# A minibinder against a Pseudomonas carbohydrate binding protein

A tryptophan on one of the target's strands was the most distinctive residue of this site, offering a broad aromatic surface among aliphatic and charged neighbours. The target was a carbohydrate binding protein from an unclassified Pseudomonas, and the binder was a helical minibinder of 87 residues. All structures were modelled, so every effect on binding described here is a prediction rather than a measurement.

Target sequence: MSQQSEKTNLLKNGDFSEAGLHWKAIDAKKVDYRDGYCALQTPGSINREISIQGGGSFRFSAKMRTDPRAYGRVRLLIEPSWSIIELNLSNSDDWTFAYTDFSVGSDATSFKIKLEAADGSLETFGVYVDDVVLERR

Starting binder sequence: MIFYFENLKKSNVSPELYKDIEEIIDEFFLGSYPSPKDKIKQLEKILKKFDKFEKKYPDSKIIKPLKEYFKKIYKDEVKYEKKLKKQ

The predicted pose of the binder on its target:
Amino acid sequence: MSQQSEKTNLLKNGDFSEAGLHWKAIDAKKVDYRDGYCALQTPGSINREISIQGGGSFRFSAKMRTDPRAYGRVRLLIEPSWSIIELNLSNSDDWTFAYTDFSVGSDATSFKIKLEAADGSLETFGVYVDDVVLERR
Amino acid sequence: MIFYFENLKKSNVSPELYKDIEEIIDEFFLGSYPSPKDKIKQLEKILKKFDKFEKKYPDSKIIKPLKEYFKKIYKDEVKYEKKLKKQ
Repeated sequence: MSQQSEKTNLLKNGDFSEAGLHWKAIDAKKVDYRDGYCALQTPGSINREISIQGGGSFRFSAKMRTDPRAYGRVRLLIEPSWSIIELNLSNSDDWTFAYTDFSVGSDATSFKIKLEAADGSLETFGVYVDDVVLERR
Repeated sequence: MIFYFENLKKSNVSPELYKDIEEIIDEFFLGSYPSPKDKIKQLEKILKKFDKFEKKYPDSKIIKPLKEYFKKIYKDEVKYEKKLKKQ
């Protein structure tokens, strides 16, 4: 367990150790906070917003796993530029780590983050997300 | 994969224009679409709003690039829907 990683990490409960705390569900029946991860069924999603000041360099990362023919999408919207950072996964039966490094200027004011089951069964869960981290670099 | 709107960096966008566009971006970003048809319908509404913004903000430098961005998404979704119907 890394205390320095938590100090630089801007997202509380990105590991879902507190279920849905700090996350807003859209189509809540399509969201299930299992033992320390988030399960999503199409078209379910969760989102949150954080305020940011001073610009800087960041790493946005997550772990995902999907059922066959399911498509997971983790996005970060930068305001006011409206640039989008995206991490995707499909057809992967093991937890897979993905990340993107990015920089923003001092005019950035917020990041909006969304996790979604972008495609897949409308009858069963198929996208699984854990360890969503945004860290200042 | 990374998508950027570099044209808005250090923008001189009026508060009114910013709010009009922010509303669209938020609705689209937070939206959930169970089918390509639902997403196409929302994108058609968005494109109509940008037509109105071109009239409301005739001197804007950001509306056309944003409209073209959403046109690309719309065209890609129409192509995807066609592939599904041919299965």

Each variant was made from, and compared with, the parent sequence, meaning the best design up to that point.

## Helix 1 and the target's strands

In the starting model, binder Y18, I21 and I25 of helix 1 gathered around target W82, while binder D26 formed a salt bridge with target K112.

F29→M, in helix 1, came out behind in the prediction. The phenylalanine had rested against target R75, L77, K112, I113 and K114, and its backbone had hydrogen-bonded to K114. With methionine, the binder could not be placed reliably. The long stems of arginine and lysine offer a ring considerable nonpolar surface, which a flexible methionine may have covered less well.

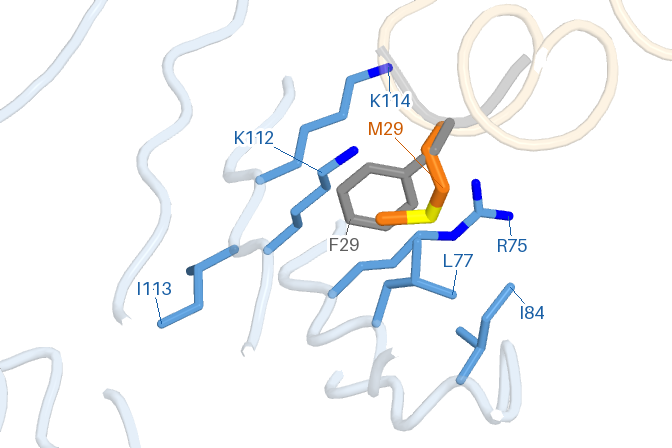
F29→M beside target R75, L77, K112 and K114, with the old side chain in gray, the new one in orange and target residues in blue. These views use one predicted model apiece and draw its polar contacts as dashes; the description keeps to bonds found in a majority of the models.

E22→I, earlier in the same helix, was predicted to be deleterious. The glutamate had sat near the like charge of target E79, yet replacing it left no dependable pose. Removing the repulsion was therefore not enough, perhaps because a branched hydrocarbon was poorly suited to this charged spot.

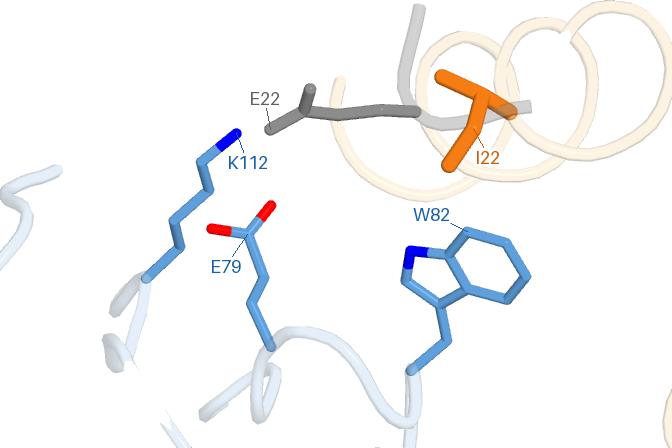
E22→I with target E79, W82 and K112.

With L8→I/E22→Y/I25→V, predicted binding was reduced. In the parent sequence, loop residue L8 had grazed target W82, E22 had lain near target E79, and I25 had contacted target L77 and W82. Valine may have been too short to span that hydrophobic pair, but the modelled placement was uncertain and no single substitution could be blamed.

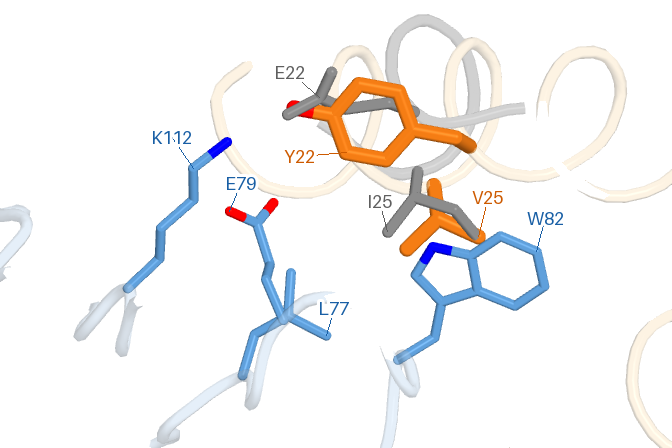
E22→Y/I25→V with target L77, E79, W82 and K112.

E22→K came out ahead in the prediction and became the parent sequence. Where glutamate had faced a like charge, lysine formed a salt bridge with target E79 and lay against target W82, although it also approached positive K112. Lysine probably suited the position because it combined a nonpolar stem for the tryptophan with a complementary charge, which neither isoleucine nor tyrosine could supply.

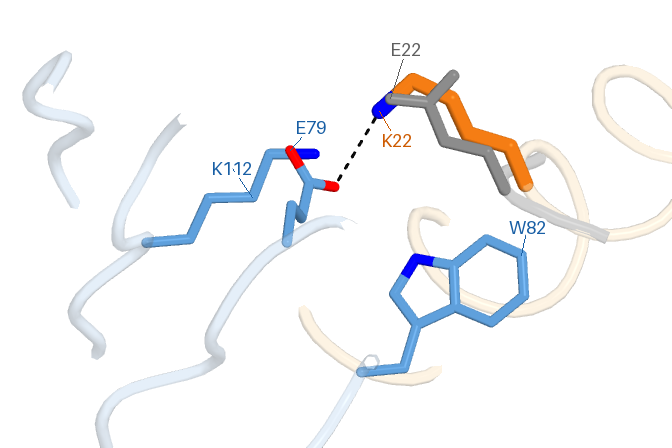
E22→K with target E79, W82 and K112.

## The N-terminal loop and the end of helix 1

The N-terminal pair M1→F/E6→A was superior by the score, and both substitutions were kept. Position 1 shifted its faint contacts from target S83 and I84 to the stretch from I85 to N88. Binder A6 brushed target S81, whereas E6 had had no consistent partner, and the backbone of binder L30 gained a hydrogen bond to target K114. These modest changes did not clearly explain the result.

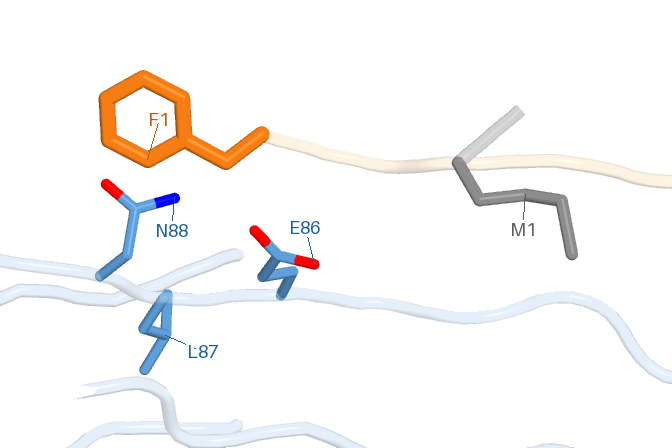
M1→F near target E86, L87 and N88, with the old binder laid onto the new pose.

F29→L fell far behind in the prediction. The ring had covered target R75, L77, K112 and K114, with a backbone hydrogen bond to K114, and the leucine variant yielded no trustworthy pose. Hydrophobicity alone seemed insufficient here, at least in this sequence background.

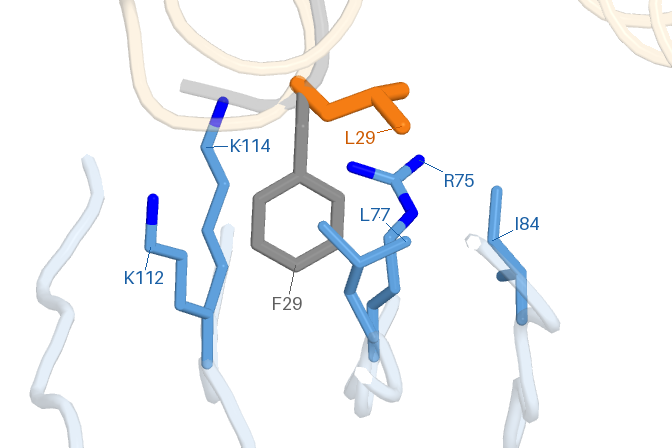
F29→L with target R75, L77, I84, K112 and K114.

I2→L left predicted binding essentially unchanged and was not adopted. Isoleucine had leaned on target I85, while leucine only skimmed target I84, suggesting that this loop contact contributed little.

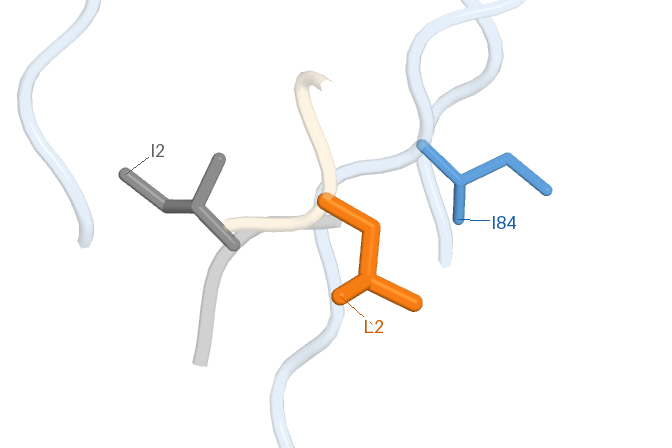
I2→L near target I84, with the old binder superposed on the new pose.

## Helix 2 and the loops flanking helix 1

F3→N/S32→E/K39→E was predicted to be beneficial and was carried forward. In helix 2, K39 had sat near the like charge of target R73, whereas E39 formed salt bridges with both R73 and R75. In the preceding loop, S32 had touched target P43 and hydrogen-bonded to its backbone. The longer E32 reached across target I26, P43, G44 and S45, hydrogen-bonding to the backbone and side chain of S45.

Binder N3 contacted target I85, replacing the packing and backbone bond of F3 with target I84. Binder I2 and Y4 gained backbone pairing with target E86 and I84 respectively, while L30 lost its bond to target K114. The charge reversal and the new loop bonds were both plausible contributors, but neither was tested alone.

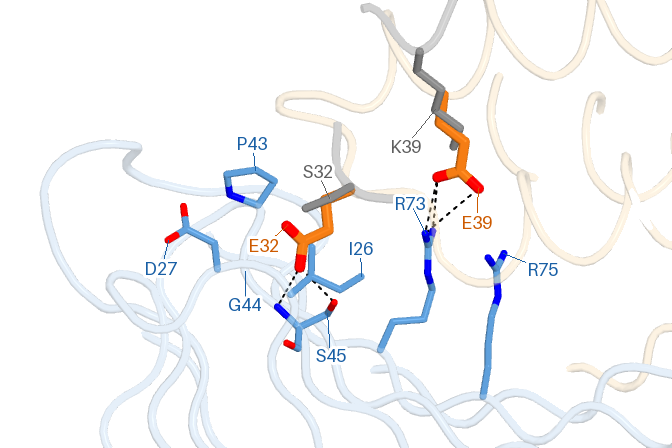
S32→E/K39→E with target I26, P43, G44, S45, R73 and R75.

Y4→E/A6→L/E32→F proved inferior by the score. Binder F32 touched target D27 and P43, but its ring could not reproduce glutamate's hydrogen bonds to S45. Position 4 exchanged its packing and backbone bond with target I84 for a like charge near target E79, and position 6 lost a backbone bond to target S83. New contacts elsewhere, including binder F28 against target I84, apparently did not offset these losses.

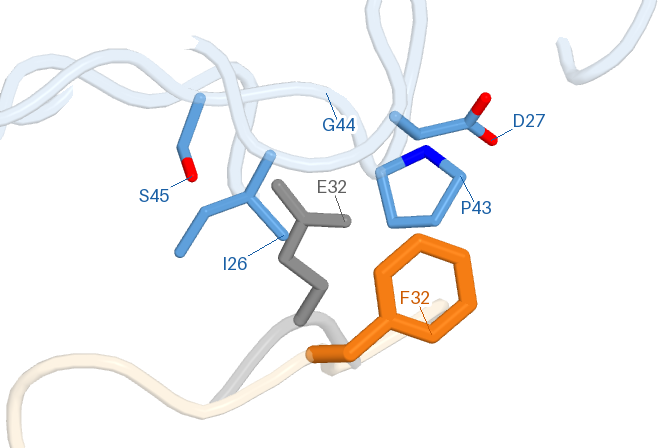
E32→F with target I26, D27, P43, G44 and S45.

When I2→L was made in the current parent sequence, predicted binding improved, and the leucine was retained. It had no persistent target contact, and the backbone bonds from binder positions 2 and 4 to target E86 and I84 disappeared. Meanwhile, binder Y18 gained a hydrogen bond to target E79, and both Y18 and K22 settled against that residue. The benefit of this previously neutral substitution may thus have been indirect, arising from the fit of helix 1.

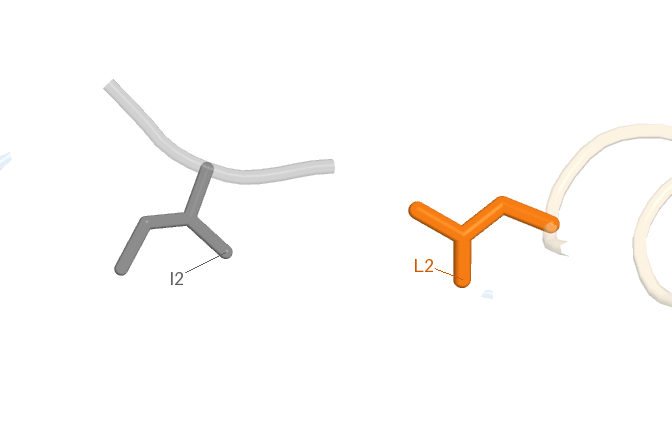
I2→L with the old binder laid onto the new pose and no target residue near enough to draw.

## Helix 3 and the contact face of helix 1

L8→I/L30→F/K83→Y came out behind in the prediction. Binder I8 kept leucine's contacts with target S81 and W82, and F30 added target K112 to the existing contact with N47. In helix 3, Y83 grazed target S90, where lysine had had no regular partner. Binder F1 also gained contacts, but Y18 and K22 no longer packed against target E79, and the Y18 hydrogen bond was lost. Those losses may have outweighed the added surface.

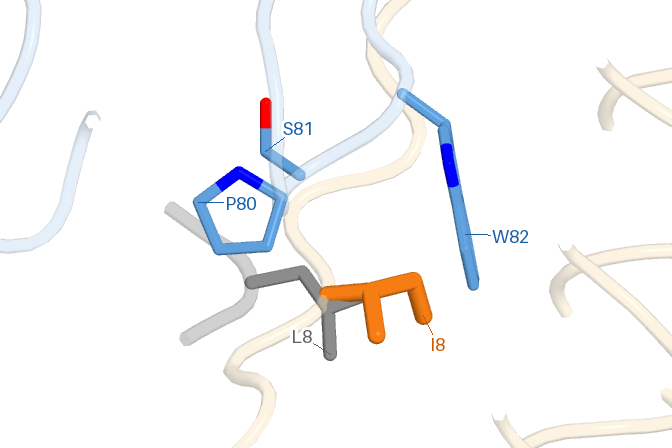
L8→I with target P80, S81 and W82.

Y80→T, in helix 3, was superior by the score and entered the parent sequence. Threonine contacted target Y71, as tyrosine had, while binder L84 joined it there and binder P34 gained contact with target P43. Binder E77 lost a salt bridge with target R75. The smaller side chain possibly made room for neighbouring residues to approach the target.

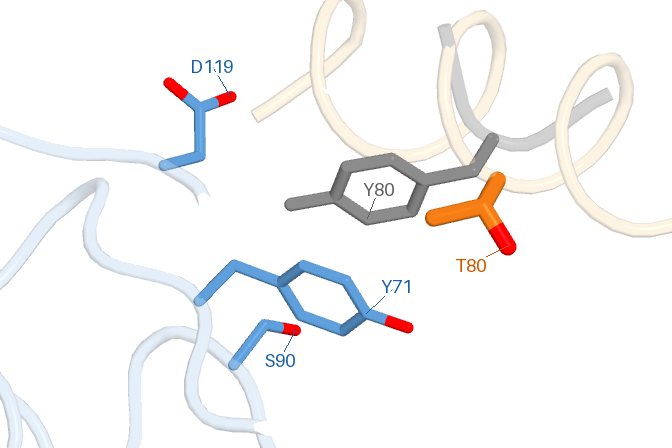
Y80→T with target Y71, S90 and D119.

Predicted binding was reduced by I21→V/D26→E/Y33→W. Binder V21 still met target W82, and E26 kept both the salt bridge with target K112 and the proximity to target E79. Loop residue W33, like the tyrosine before it, made only glancing contacts around target P43 and A118. These similar contacts explained little, although the Y18 hydrogen bond and the packing against target E79 were again lost as N-terminal backbone pairing returned.

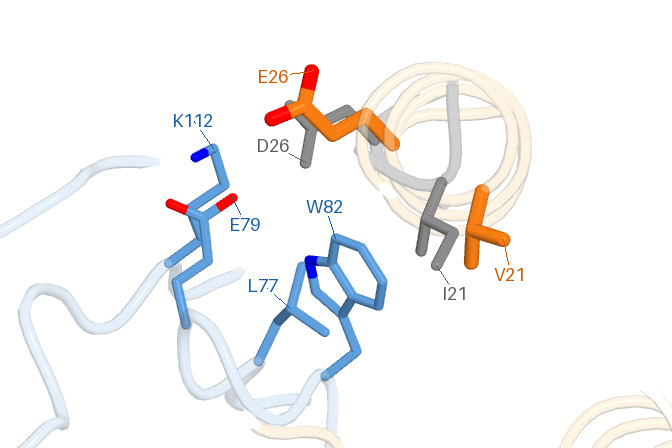
I21→V/D26→E with target L77, E79, W82 and K112.

F29→L/P36→V/F70→Y was predicted to be roughly neutral, so the parent sequence stood. Binder L29 retained target R75, L77 and K112 and the backbone bond to K114, but lost the ring's packing against L76, I84, I113 and K114. In helix 2, V36 kept proline's contact with target D119, reached Y71 and formed backbone hydrogen bonds with A118 and D119; unlike proline, valine has a backbone NH to donate.

In helix 3, F70 had hardly reached target W82, whereas Y70 bonded to its backbone and lay against both W82 and I84. These additions may have compensated for a leucine that, alone in an earlier background, had been predicted to be strongly deleterious.

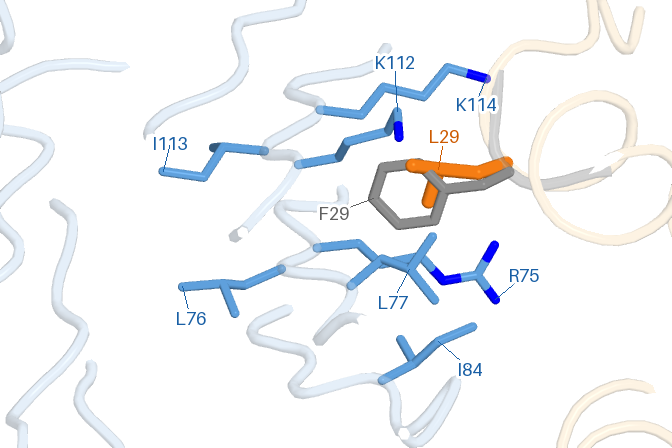
F29→L with target R75, L76, L77, I84, K112, I113 and K114.

## The arginine patch and the surroundings of target W82

F5→D/E39→M/L84→Q was far inferior by the score. Binder M39 touched target R73 but could not replace the salt bridges to R73 and R75. Position 84 traded packing against target Y71 for a faint contact with D119, and position 5 lost its light touch on target S83. The Y18 bond and the packing at target E79 also vanished. Losing the charge opposite the arginines was a likely cause, although its share could not be separated.

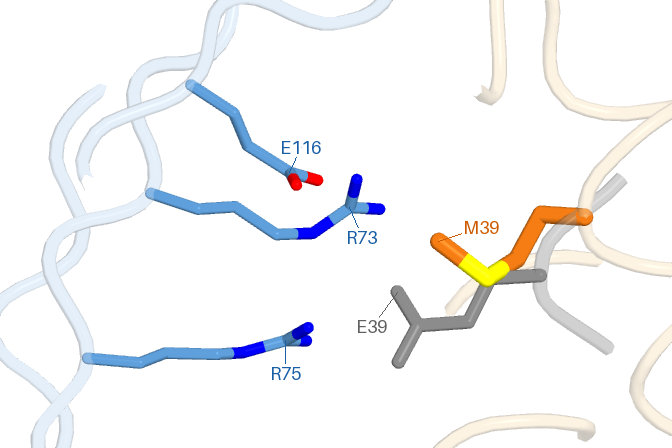
E39→M with target R73, R75 and E116.

I25→F/G31→A/Y69→I came out about level in the prediction and was set aside. Binder F25 stayed on target W82 but exchanged L77 for I84, and A31 preserved glycine's backbone bond to target K114. In helix 3, I69 lost tyrosine's contact with target S83 and its hydrogen bond to the I84 backbone. Packing against target E79 was lost too, and N-terminal gains, including backbone pairing of binder L2 with target E86, may have balanced these losses.

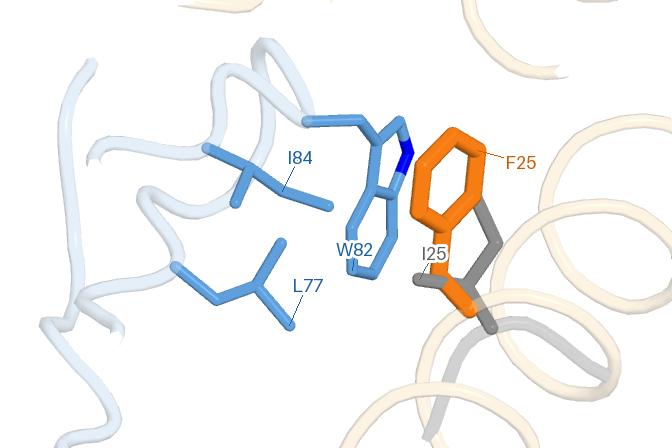
I25→F with target L77, W82 and I84.

With A6→V/K10→R/F70→M, predicted binding was about unchanged, and the parent sequence was kept. Binder V6 reached target D107, where alanine had had no stable contact. Position 10 swapped a marginal contact with target P80 for one with S106, and position 70 no longer brushed target W82. These contacts appeared to be peripheral.

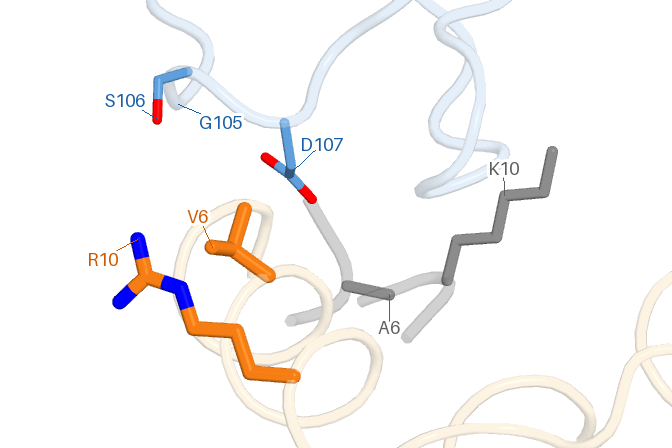
A6→V/K10→R near target G105, S106 and D107, with the old binder overlaid on the new pose.

## The whole interface

The best design carried M1→F/I2→L/F3→N/E6→A/E22→K/S32→E/K39→E/Y80→T and came out far ahead of the start in the prediction, with a confidently modelled interface.

Final binder sequence: FLNYFANLKKSNVSPELYKDIKEIIDEFFLGEYPSPKDEIKQLEKILKKFDKFEKKYPDSKIIKPLKEYFKKIYKDEVKTEKKLKKQ

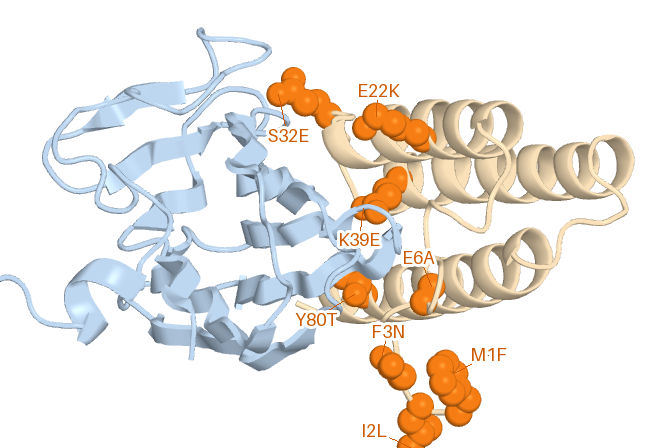
The final complex, with the target in pale blue, the binder in pale orange and side chains that differ from the start as orange spheres.

The predictions favored a hydrophobic face on helix 1, with binder Y18, I21 and I25 around target W82 and a phenylalanine at 29 across target L77 and the nearby basic side chains. Around this core they favored complementary charges: lysine at binder position 22 for target E79, aspartate at 26 for target K112, and glutamate at 39 for target R73 and R75. Of these charges, only the lysine was tested alone. The preferred design also had a hydrogen-bonding glutamate at 32 for target S45, and a small threonine at 80 with leucine at 84 against target Y71.

The predictions argued against replacing the ring at binder position 29 without compensating contacts, and against isoleucine at 22. Variants with hydrophobic residues at 32 or 39, or without the hydrogen bond from binder Y18 to target E79, also fell behind, though always with several substitutions at once. Extra N-terminal contacts were no reliable guide to predicted binding, and a substitution there had to be judged in its own sequence background.